A tryptophan, set among leucines on a short helix, marks this site on an ATPase from Collinsella. Neighboring strands and loops extend the nonpolar surface and add two arginines.

The target, possibly a single domain of the protein: MGDLEIDFVAGRGGKPHYYQVALSVLDEATLRRELRPLELLGDAYPKTLLTLDRIGATDHNGIEQRSLVDWLLT

The starting binder, a nanobody: QVQLQESGGGLVQAGGSLRLSCAASGSLSGNSFTGWYRQAPGKEREFVAAIFSSGATDYADSVKGRFTISRDNAKNTVYLQMNSLKPEDTAVYYCAVVFFENIDNKYWGQGTQVTVSS

Co-folded model of the target and the binder:
């Protein structure tokens, strides 16, 4: 899985919300590498890719991508 | 649970330097993201600088080249070296930390005031 690993966080009530954290995924090969661990989970629990890229929130087939620095403010 | 305490703020003339510290009550050596944010009067809190546990860093465009973030894991402390300070850097500076093992929990300090006089 390259330089990254999935961080697993149980939400309130014990339901997981999966996160992957990366510096940047503007490069397509990097984006695919960062999404793969989340895609492999196969369940319907929420999945979020957090990066330092300063773009608006976007979605990859049900996997949310957000700016980590903006996400921290929420 | 971790508590964060900022220090090192104060009054400084434009062109001067300050070093802010964010001391954590627990270890920062795990997989984590630590950021500095600031809030000027009448403005929203904004990103300043960040450091990953890997050592990778990022900066807001307005501070790039003037500010440097660093971490001392032995002291559980993250620093923000602020050089070439401008009046527009005047704000309350906050540190925040997220541990990736428990990413839903975001920890914030109480803030330290930086005032840059012209």
């Amino acid at each position: 899985m390259g330089d990254l690993e999935i961080d697993f966080v149980a939400g309130r009530g014990g339901k997981p919300h999966y996160y992957q954290v990366a510096l940047s995924v503007l490069d397509e090969a990097t984006l695919r590498r960062e999404l793969r661990p989340l895609e492999l989970l196969g369940d319907a629990y929420p999945k979020t890719l957090l990066t330092l890229d300063r773009i608006g929130a976007t979605d990859h087939n049900g996997i949310e991508q957000r700016s980590l620095v903006d996400w921290l403010l929420t | 649970q971790v508590q964060l305490q900022e220090s090192g703020g104060g009054l400084v003339q434009a062109g001067g330097s300050l070093r802010l510290s964010c001391a954590a009550s627990g270890s920062l050596s795990g997989n984590s993201f630590t950021g500095w944010y600031r809030q000027a009067p009448g403005k929203e809190r904004e990103f300043v600088a960040a450091i990953f546990s890997s050592g990778a860093t990022d900066y807001a465009d307005s501070v790039k080249g003037r500010f440097t973030i660093s971490r001392d894991n032995a002291k559980n402390t993250v620093y923000l070296q602020m050089n070439s300070l401008k009046p527009e850097d005047t704000a309350v500076y906050y540190c925040a930390v997220v541990f990736f093992e428990n990413i839903d929990n975001k920890y914030w300090g109480q803030g330290t005031q930086v005032t840059v006089s012209s």

All structures here are models, and the effects on binding are estimated from them without experimental testing. Residues are numbered sequentially along each chain, not by an antibody scheme. Each step mutates the incumbent, the best design so far, and is compared with it.

## Step 1: Position 31

What does N31D, a new negative charge in CDR1, do? Predicted binding is essentially unchanged. Asn31 hydrogen-bonds to the target's Glu5, whereas aspartate rests against the target's Phe8. The trade looks even, and the starting design stays.

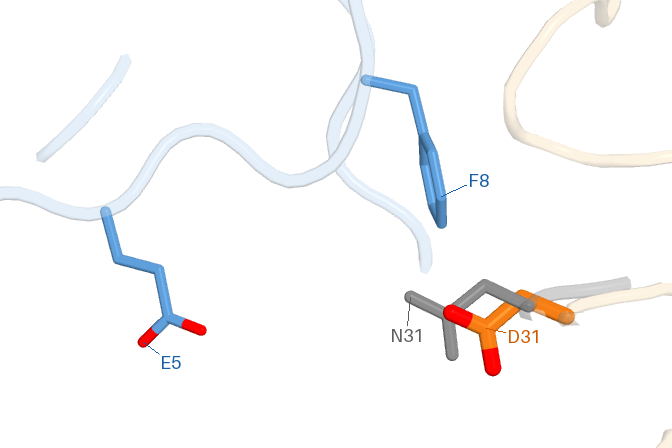
N31D near target Glu5 and Phe8, with the old side chain gray, the new one orange and target residues blue. These views use one predicted model apiece and draw its polar contacts as dashes; some don't hold up in repeat predictions, and the text doesn't count them.

## Step 2: Two asparagines

How does F33N in CDR1 fare together with D104N in CDR3? The pair ranks far worse and is dropped. Phe33 covered the target's Leu68, Val69 and Leu72, while Asp104 touched its Val9 and hydrogen-bonded to its Tyr19. The variant cannot be placed reliably. Losing a hydrophobic ring against the helix is a plausible cause, but either mutation could contribute.

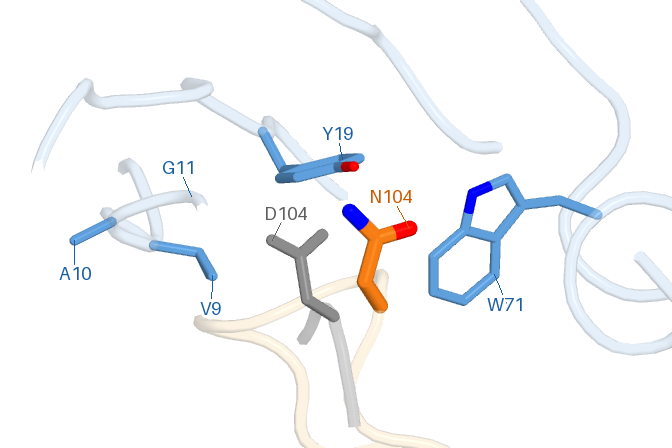
D104N, laid onto the incumbent's pose, with target Val9, Ala10 and Tyr19.

## Step 3: Position 58

What follows when D58T removes a charge from CDR2? The ranking holds level, so the incumbent remains. Asp58's salt bridge to the target's Arg54 gives way to threonine packing against the target's Leu52, which may compensate.

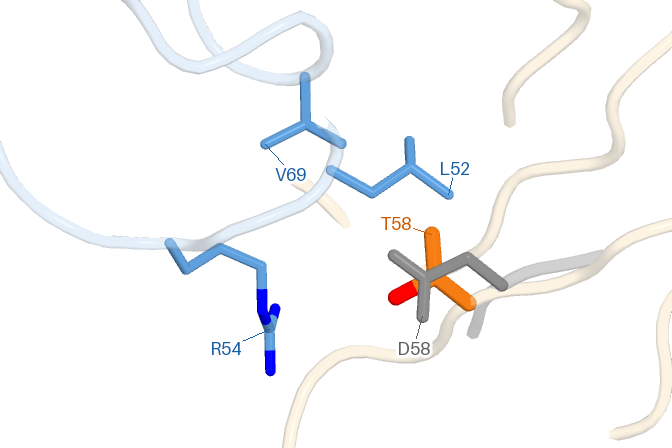
D58T with target Leu52, Arg54 and Val69.

## Step 4: Leucine at 33

And F33L, which exchanges a ring for a branched chain? The calculation has no real preference, and it is not kept. Of the ring's three target partners, leucine retains only Leu68. Position 33 apparently need not be aromatic.

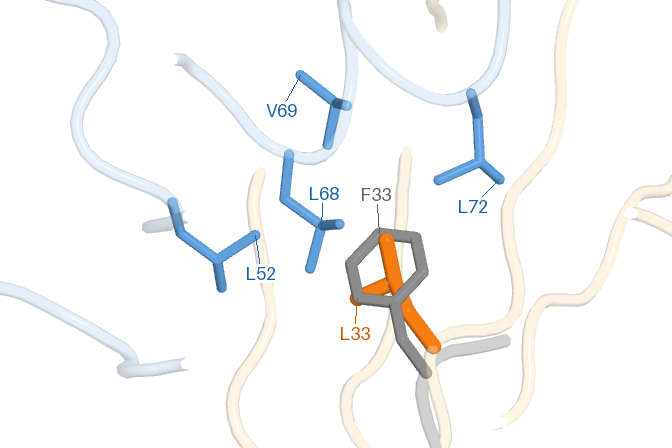
F33L with target Leu68, Val69 and Leu72.

## Step 5: Charges in CDR3

What if F33L comes with E101R and K106H? Predicted binding stays about the same, and the incumbent stands. Leu33 again meets the target's Leu68, and residue 101 only grazes the target's Phe8 with either charge. His106 keeps lysine's packing against target Trp71 and Leu72, but replaces its hydrogen bonds to Trp71 and Thr74 with one to the Leu72 backbone.

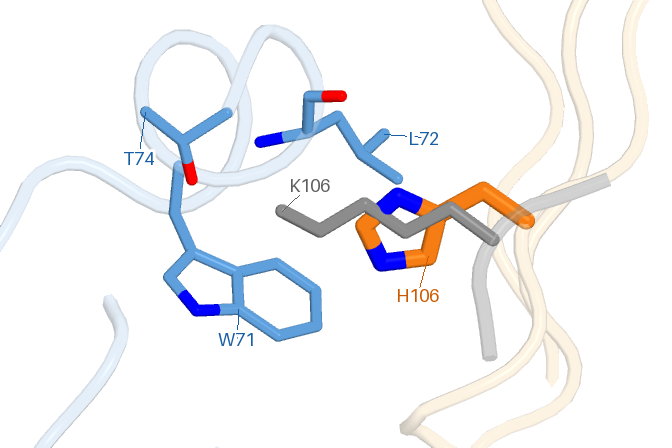
K106H with target Trp71, Leu72 and Thr74.

## Step 6: Two phenylalanines

Where does F33L with F100M land? About level with the incumbent, which stays. Flexible Met100 in CDR3 reaches the target's Phe8 and Leu68 as well as Val21, the ring's partner. Meanwhile Leu33 gives up the target's Leu72, so gains and losses may cancel.

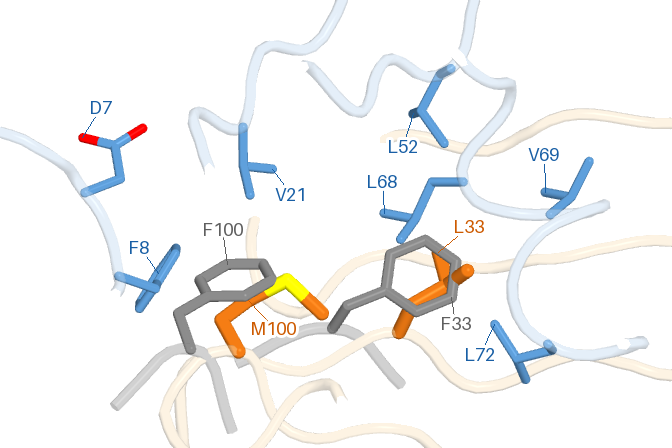
F33L and F100M with target Phe8, Val21, Leu68 and Leu72.

## Step 7: Position 52

What does F52M in CDR2 bring? Predicted binding is improved, making this the new incumbent. Phenylalanine lay against the target's Leu23, Leu52 and Leu68, and methionine keeps only Leu52, so its own contacts do not explain the gain. A slimmer chain may let the rest settle: the binder's Phe33 now reaches target Leu52, and its Ile103 gains packing with target Leu50 and a backbone hydrogen bond to target Trp71.

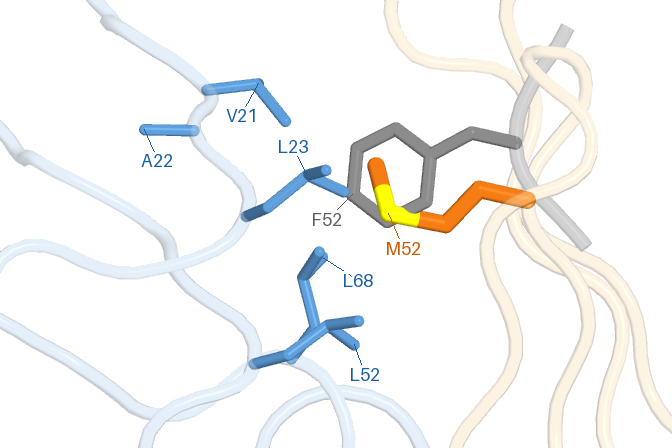
F52M with target Leu23, Leu52 and Leu68.

## Step 8: Positions 97 and 103

How about V97Y and I103L, both in CDR3? The calculation strongly disfavors them, and neither is kept. Val97 only brushed the target's Leu72, and tyrosine makes no lasting contact. Leu103 keeps the target's Tyr19 and Trp71 but trades Leu50 for Ala10 and loses the backbone hydrogen bond. Either the altered branching or tyrosine's bulk could disturb the loop.

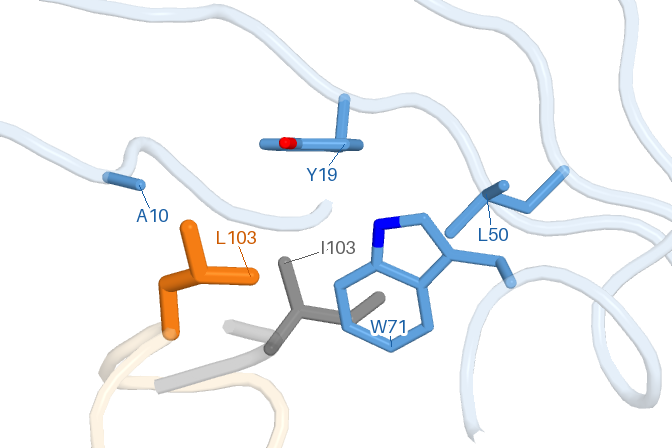
I103L with target Ala10, Tyr19, Leu50 and Trp71.

## Step 9: All three loops

What happens with N31Y, D58K and D104R? Predicted binding is greatly reduced, and the set is discarded. In the incumbent, Asn31 has no stable partner, but Asp58 and Asp104 form salt bridges with the target's Arg54 and Arg12. The variant has no dependable pose. Putting positive charges opposite both arginines probably turns attraction into repulsion.

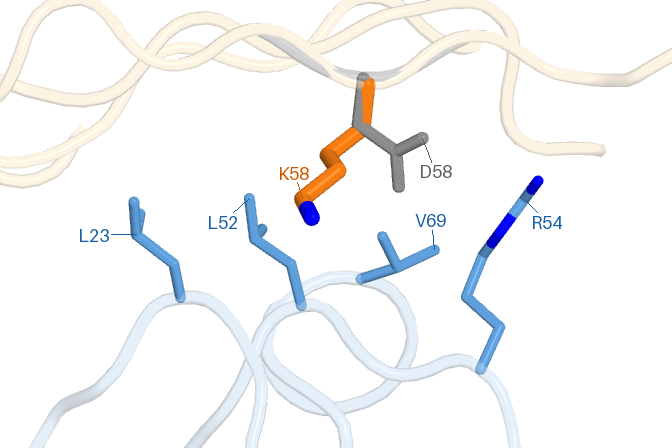
D58K, laid onto the incumbent's pose, with target Leu52 and Arg54.

## Step 10: Two lysines

Do A56K and Y59K in CDR2 shift the ranking? Hardly at all, so the incumbent holds. Lys56 touches the target's Leu23 as alanine did, presumably through its hydrocarbon stem. Lys59 loses the backbone hydrogen bond to the target's Arg54 and only skims it. Positive charge seems tolerable at these positions.

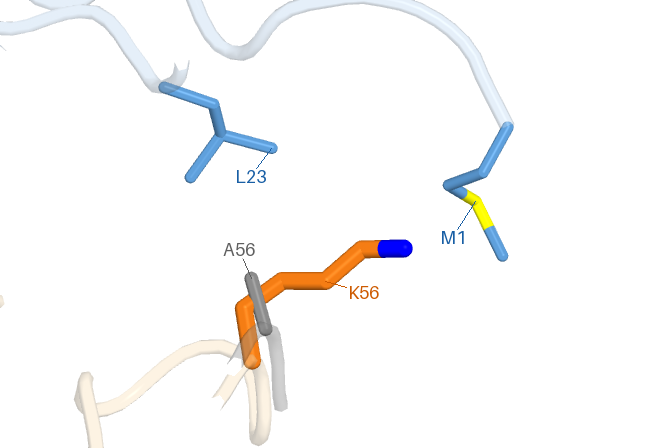
A56K with target Met1 and Leu23.

## Step 11: Positions 59 and 106

What of Y59T combined with K106W? This ranks far worse and is left behind. Thr59 preserves the backbone bond to the target's Arg54. Trp106 lies against target Trp71, Leu72 and Thr74 without lysine's hydrogen bonds, and the binder's Ile103 loses its backbone bond. The large ring may displace CDR3, though its effect is not isolated.

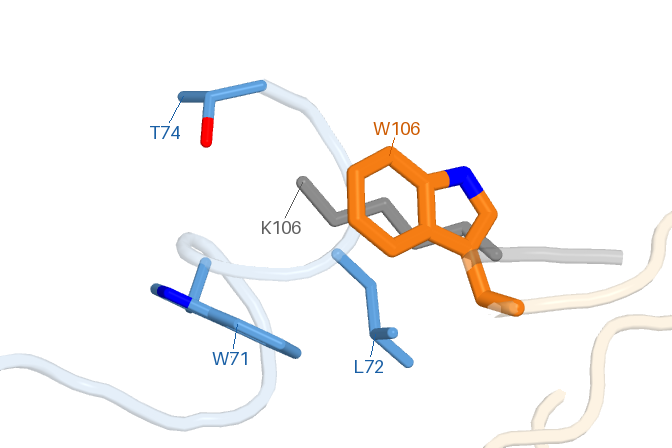
K106W with target Trp71, Leu72 and Thr74.

## Step 12: Positions 33 and 104

How does the calculation judge F33I with D104E? It favors them, and both enter the incumbent. Ile33 holds only the target's Leu68, less than the ring covered. Glu104, one methylene longer than aspartate, keeps the salt bridge to target Arg12 while packing against Ala10 and Tyr19 and hydrogen-bonding to the latter. That reach may matter, but the credit belongs to the pair.

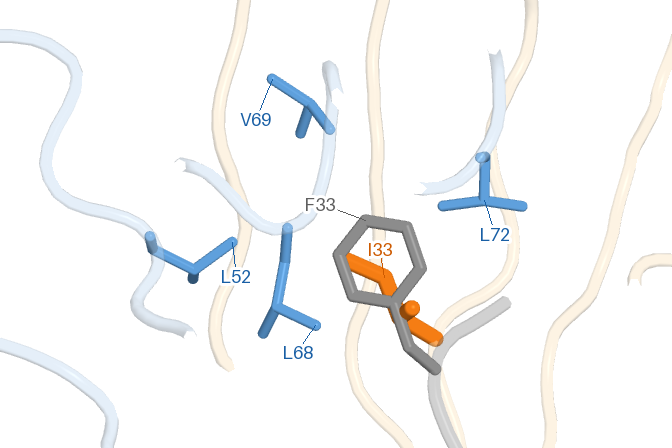
F33I with target Leu52, Leu68, Val69 and Leu72.

## Step 13: Phenylalanine at 106

What does K106F do alone? Predicted binding is sharply reduced, so lysine stays. It packed against the target's Trp71 and Leu72 and hydrogen-bonded to Thr74; with phenylalanine, no trustworthy pose emerges. Taken with K106W, this suggests that a large aromatic ring fits poorly here.

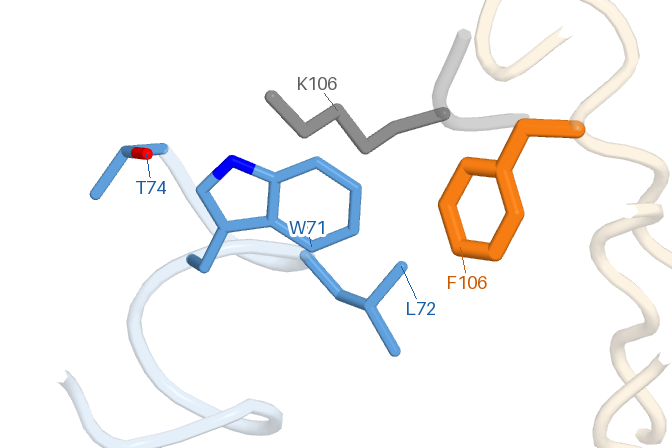
K106F with target Trp71, Leu72 and Thr74.

## Step 14: Positions 31 and 100

Where do N31I and F100H leave the design? Ranked far worse, and neither is adopted. Residue 31 goes from grazing the target's Ile6 to no consistent contact. Phe100 sat among target Phe8, Val21 and Leu68, whereas the more polar histidine merely brushes Asp7. Leaving that hydrophobic patch is the likelier cost.

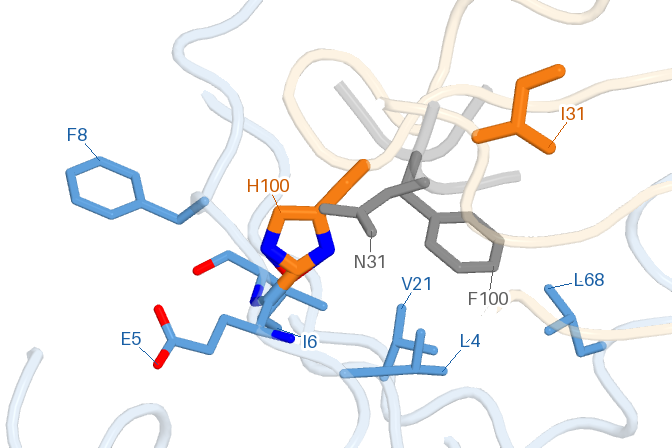
F100H and N31I with target Ile6, Phe8, Val21 and Leu68.

## Step 15: Tryptophan at 31

And N31W by itself? It ranks worse, so asparagine remains. Tryptophan gains packing against the target's Leu4, yet the binder's Ile103 loses its backbone bond to target Trp71. Accommodating a large ring at the edge may shift the central contacts.

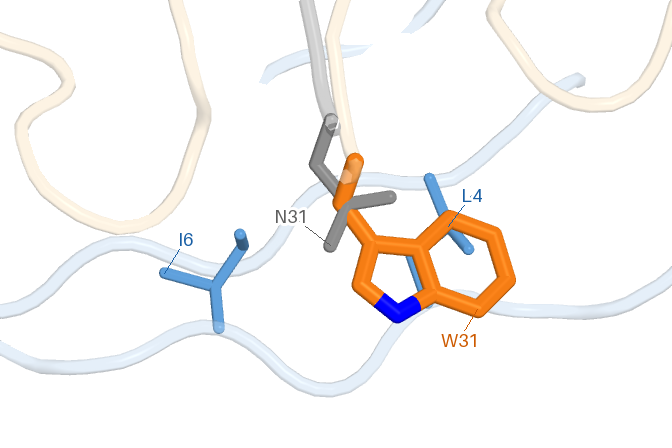
N31W with target Leu4 and Ile6.

## Step 16: Positions 56, 98 and 106

What comes of A56Y, V98L and K106P together? Predicted binding is improved, and all three are carried forward. Tyr56 packs against the target's Leu23 and Leu52, which alanine scarcely reached. Leu98 and Pro106 keep their predecessors' contact with target Leu72, and the binder's Trp108 regains it. Better nonpolar packing may outweigh lysine's lost hydrogen bonds, although no single mutation can claim the gain.

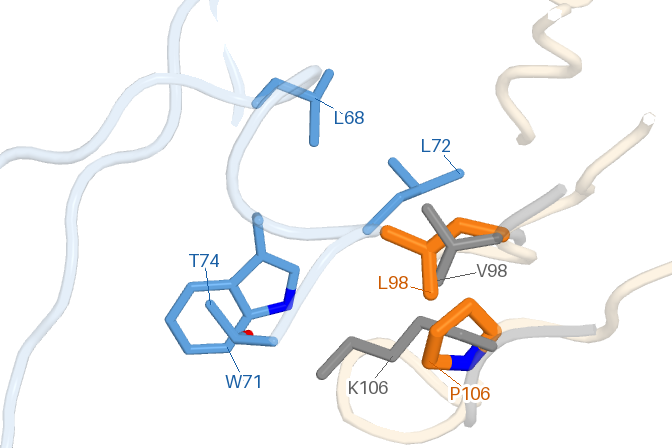
K106P and V98L with target Trp71, Leu72 and Thr74.

## Step 17: Positions 56, 102 and 106

How do Y56V, N102D and P106H compare? They are heavily disfavored, and the incumbent is retained. Val56 keeps the target's Leu23 but loses Leu52, while residue 102 has no steady partner either way. His106 hydrogen-bonds to the target's Thr74 backbone, but the binder's Trp108 leaves target Leu72. Histidine was tolerated in step 5, so lost packing or the added charge may be responsible.

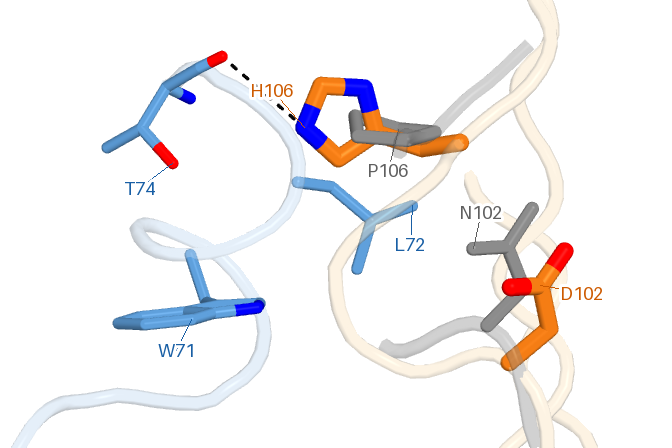
P106H and N102D with target Trp71, Leu72 and Thr74.

## Step 18: Serine at 33

What is the effect of I33S? Predicted binding is much reduced, and isoleucine stays. Small, polar serine hardly reaches the target's Leu68, against which isoleucine packed. Together with the phenylalanine, leucine and asparagine variants, this points to a need for hydrophobic bulk.

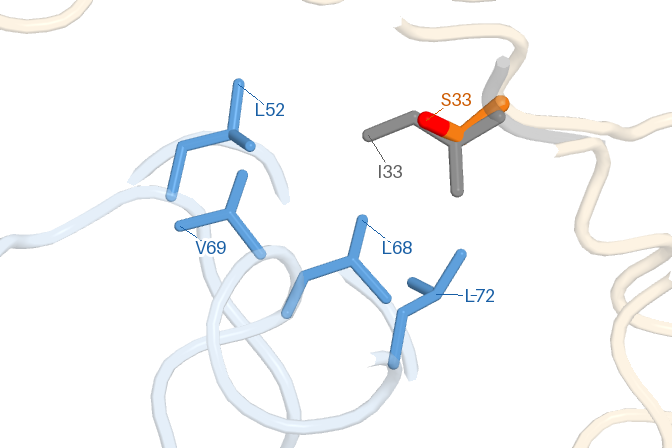
I33S with target Leu68, Val69 and Leu72.

## The resulting design

The best design is that of step 16, carrying F33I, F52M, A56Y, V98L, D104E and K106P. It ranks far better than the start, with moderate confidence in its predicted interface.

Its sequence: QVQLQESGGGLVQAGGSLRLSCAASGSLSGNSITGWYRQAPGKEREFVAAIMSSGYTDYADSVKGRFTISRDNAKNTVYLQMNSLKPEDTAVYYCAVLFFENIENPYWGQGTQVTVSS

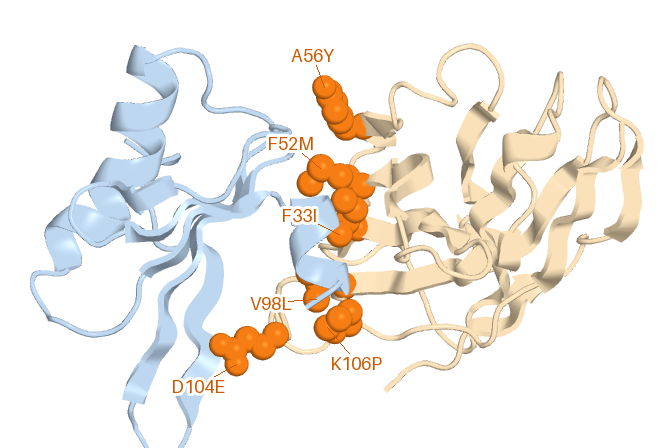
The final complex, with the target pale blue, the binder pale orange and side chains that differ from the start as orange spheres.

So what does this target want? The predictions favor nonpolar cover for its helix, from Leu68 to Leu73. The binder supplies this through a sizable hydrophobic residue at 33, Leu98 and Pro106, along with the framework's Tyr37, Arg45, Phe47 and Trp108, which were never varied. On the target's strands, the models favor phenylalanine or possibly methionine at binder position 100, and isoleucine at 103, whose backbone bonds to target Trp71. The binder's Met52 and Tyr56 suit the target's loop leucines, while Asp58 and Glu104 complement its arginines, although threonine also serves at 58.

The calculation disfavors small polar residues at 33, tryptophan at 31 and large aromatics at 106. On the evidence of combined mutations only, it also argues against histidine at 100, V97Y with I103L, and positive charges at 58 and 104.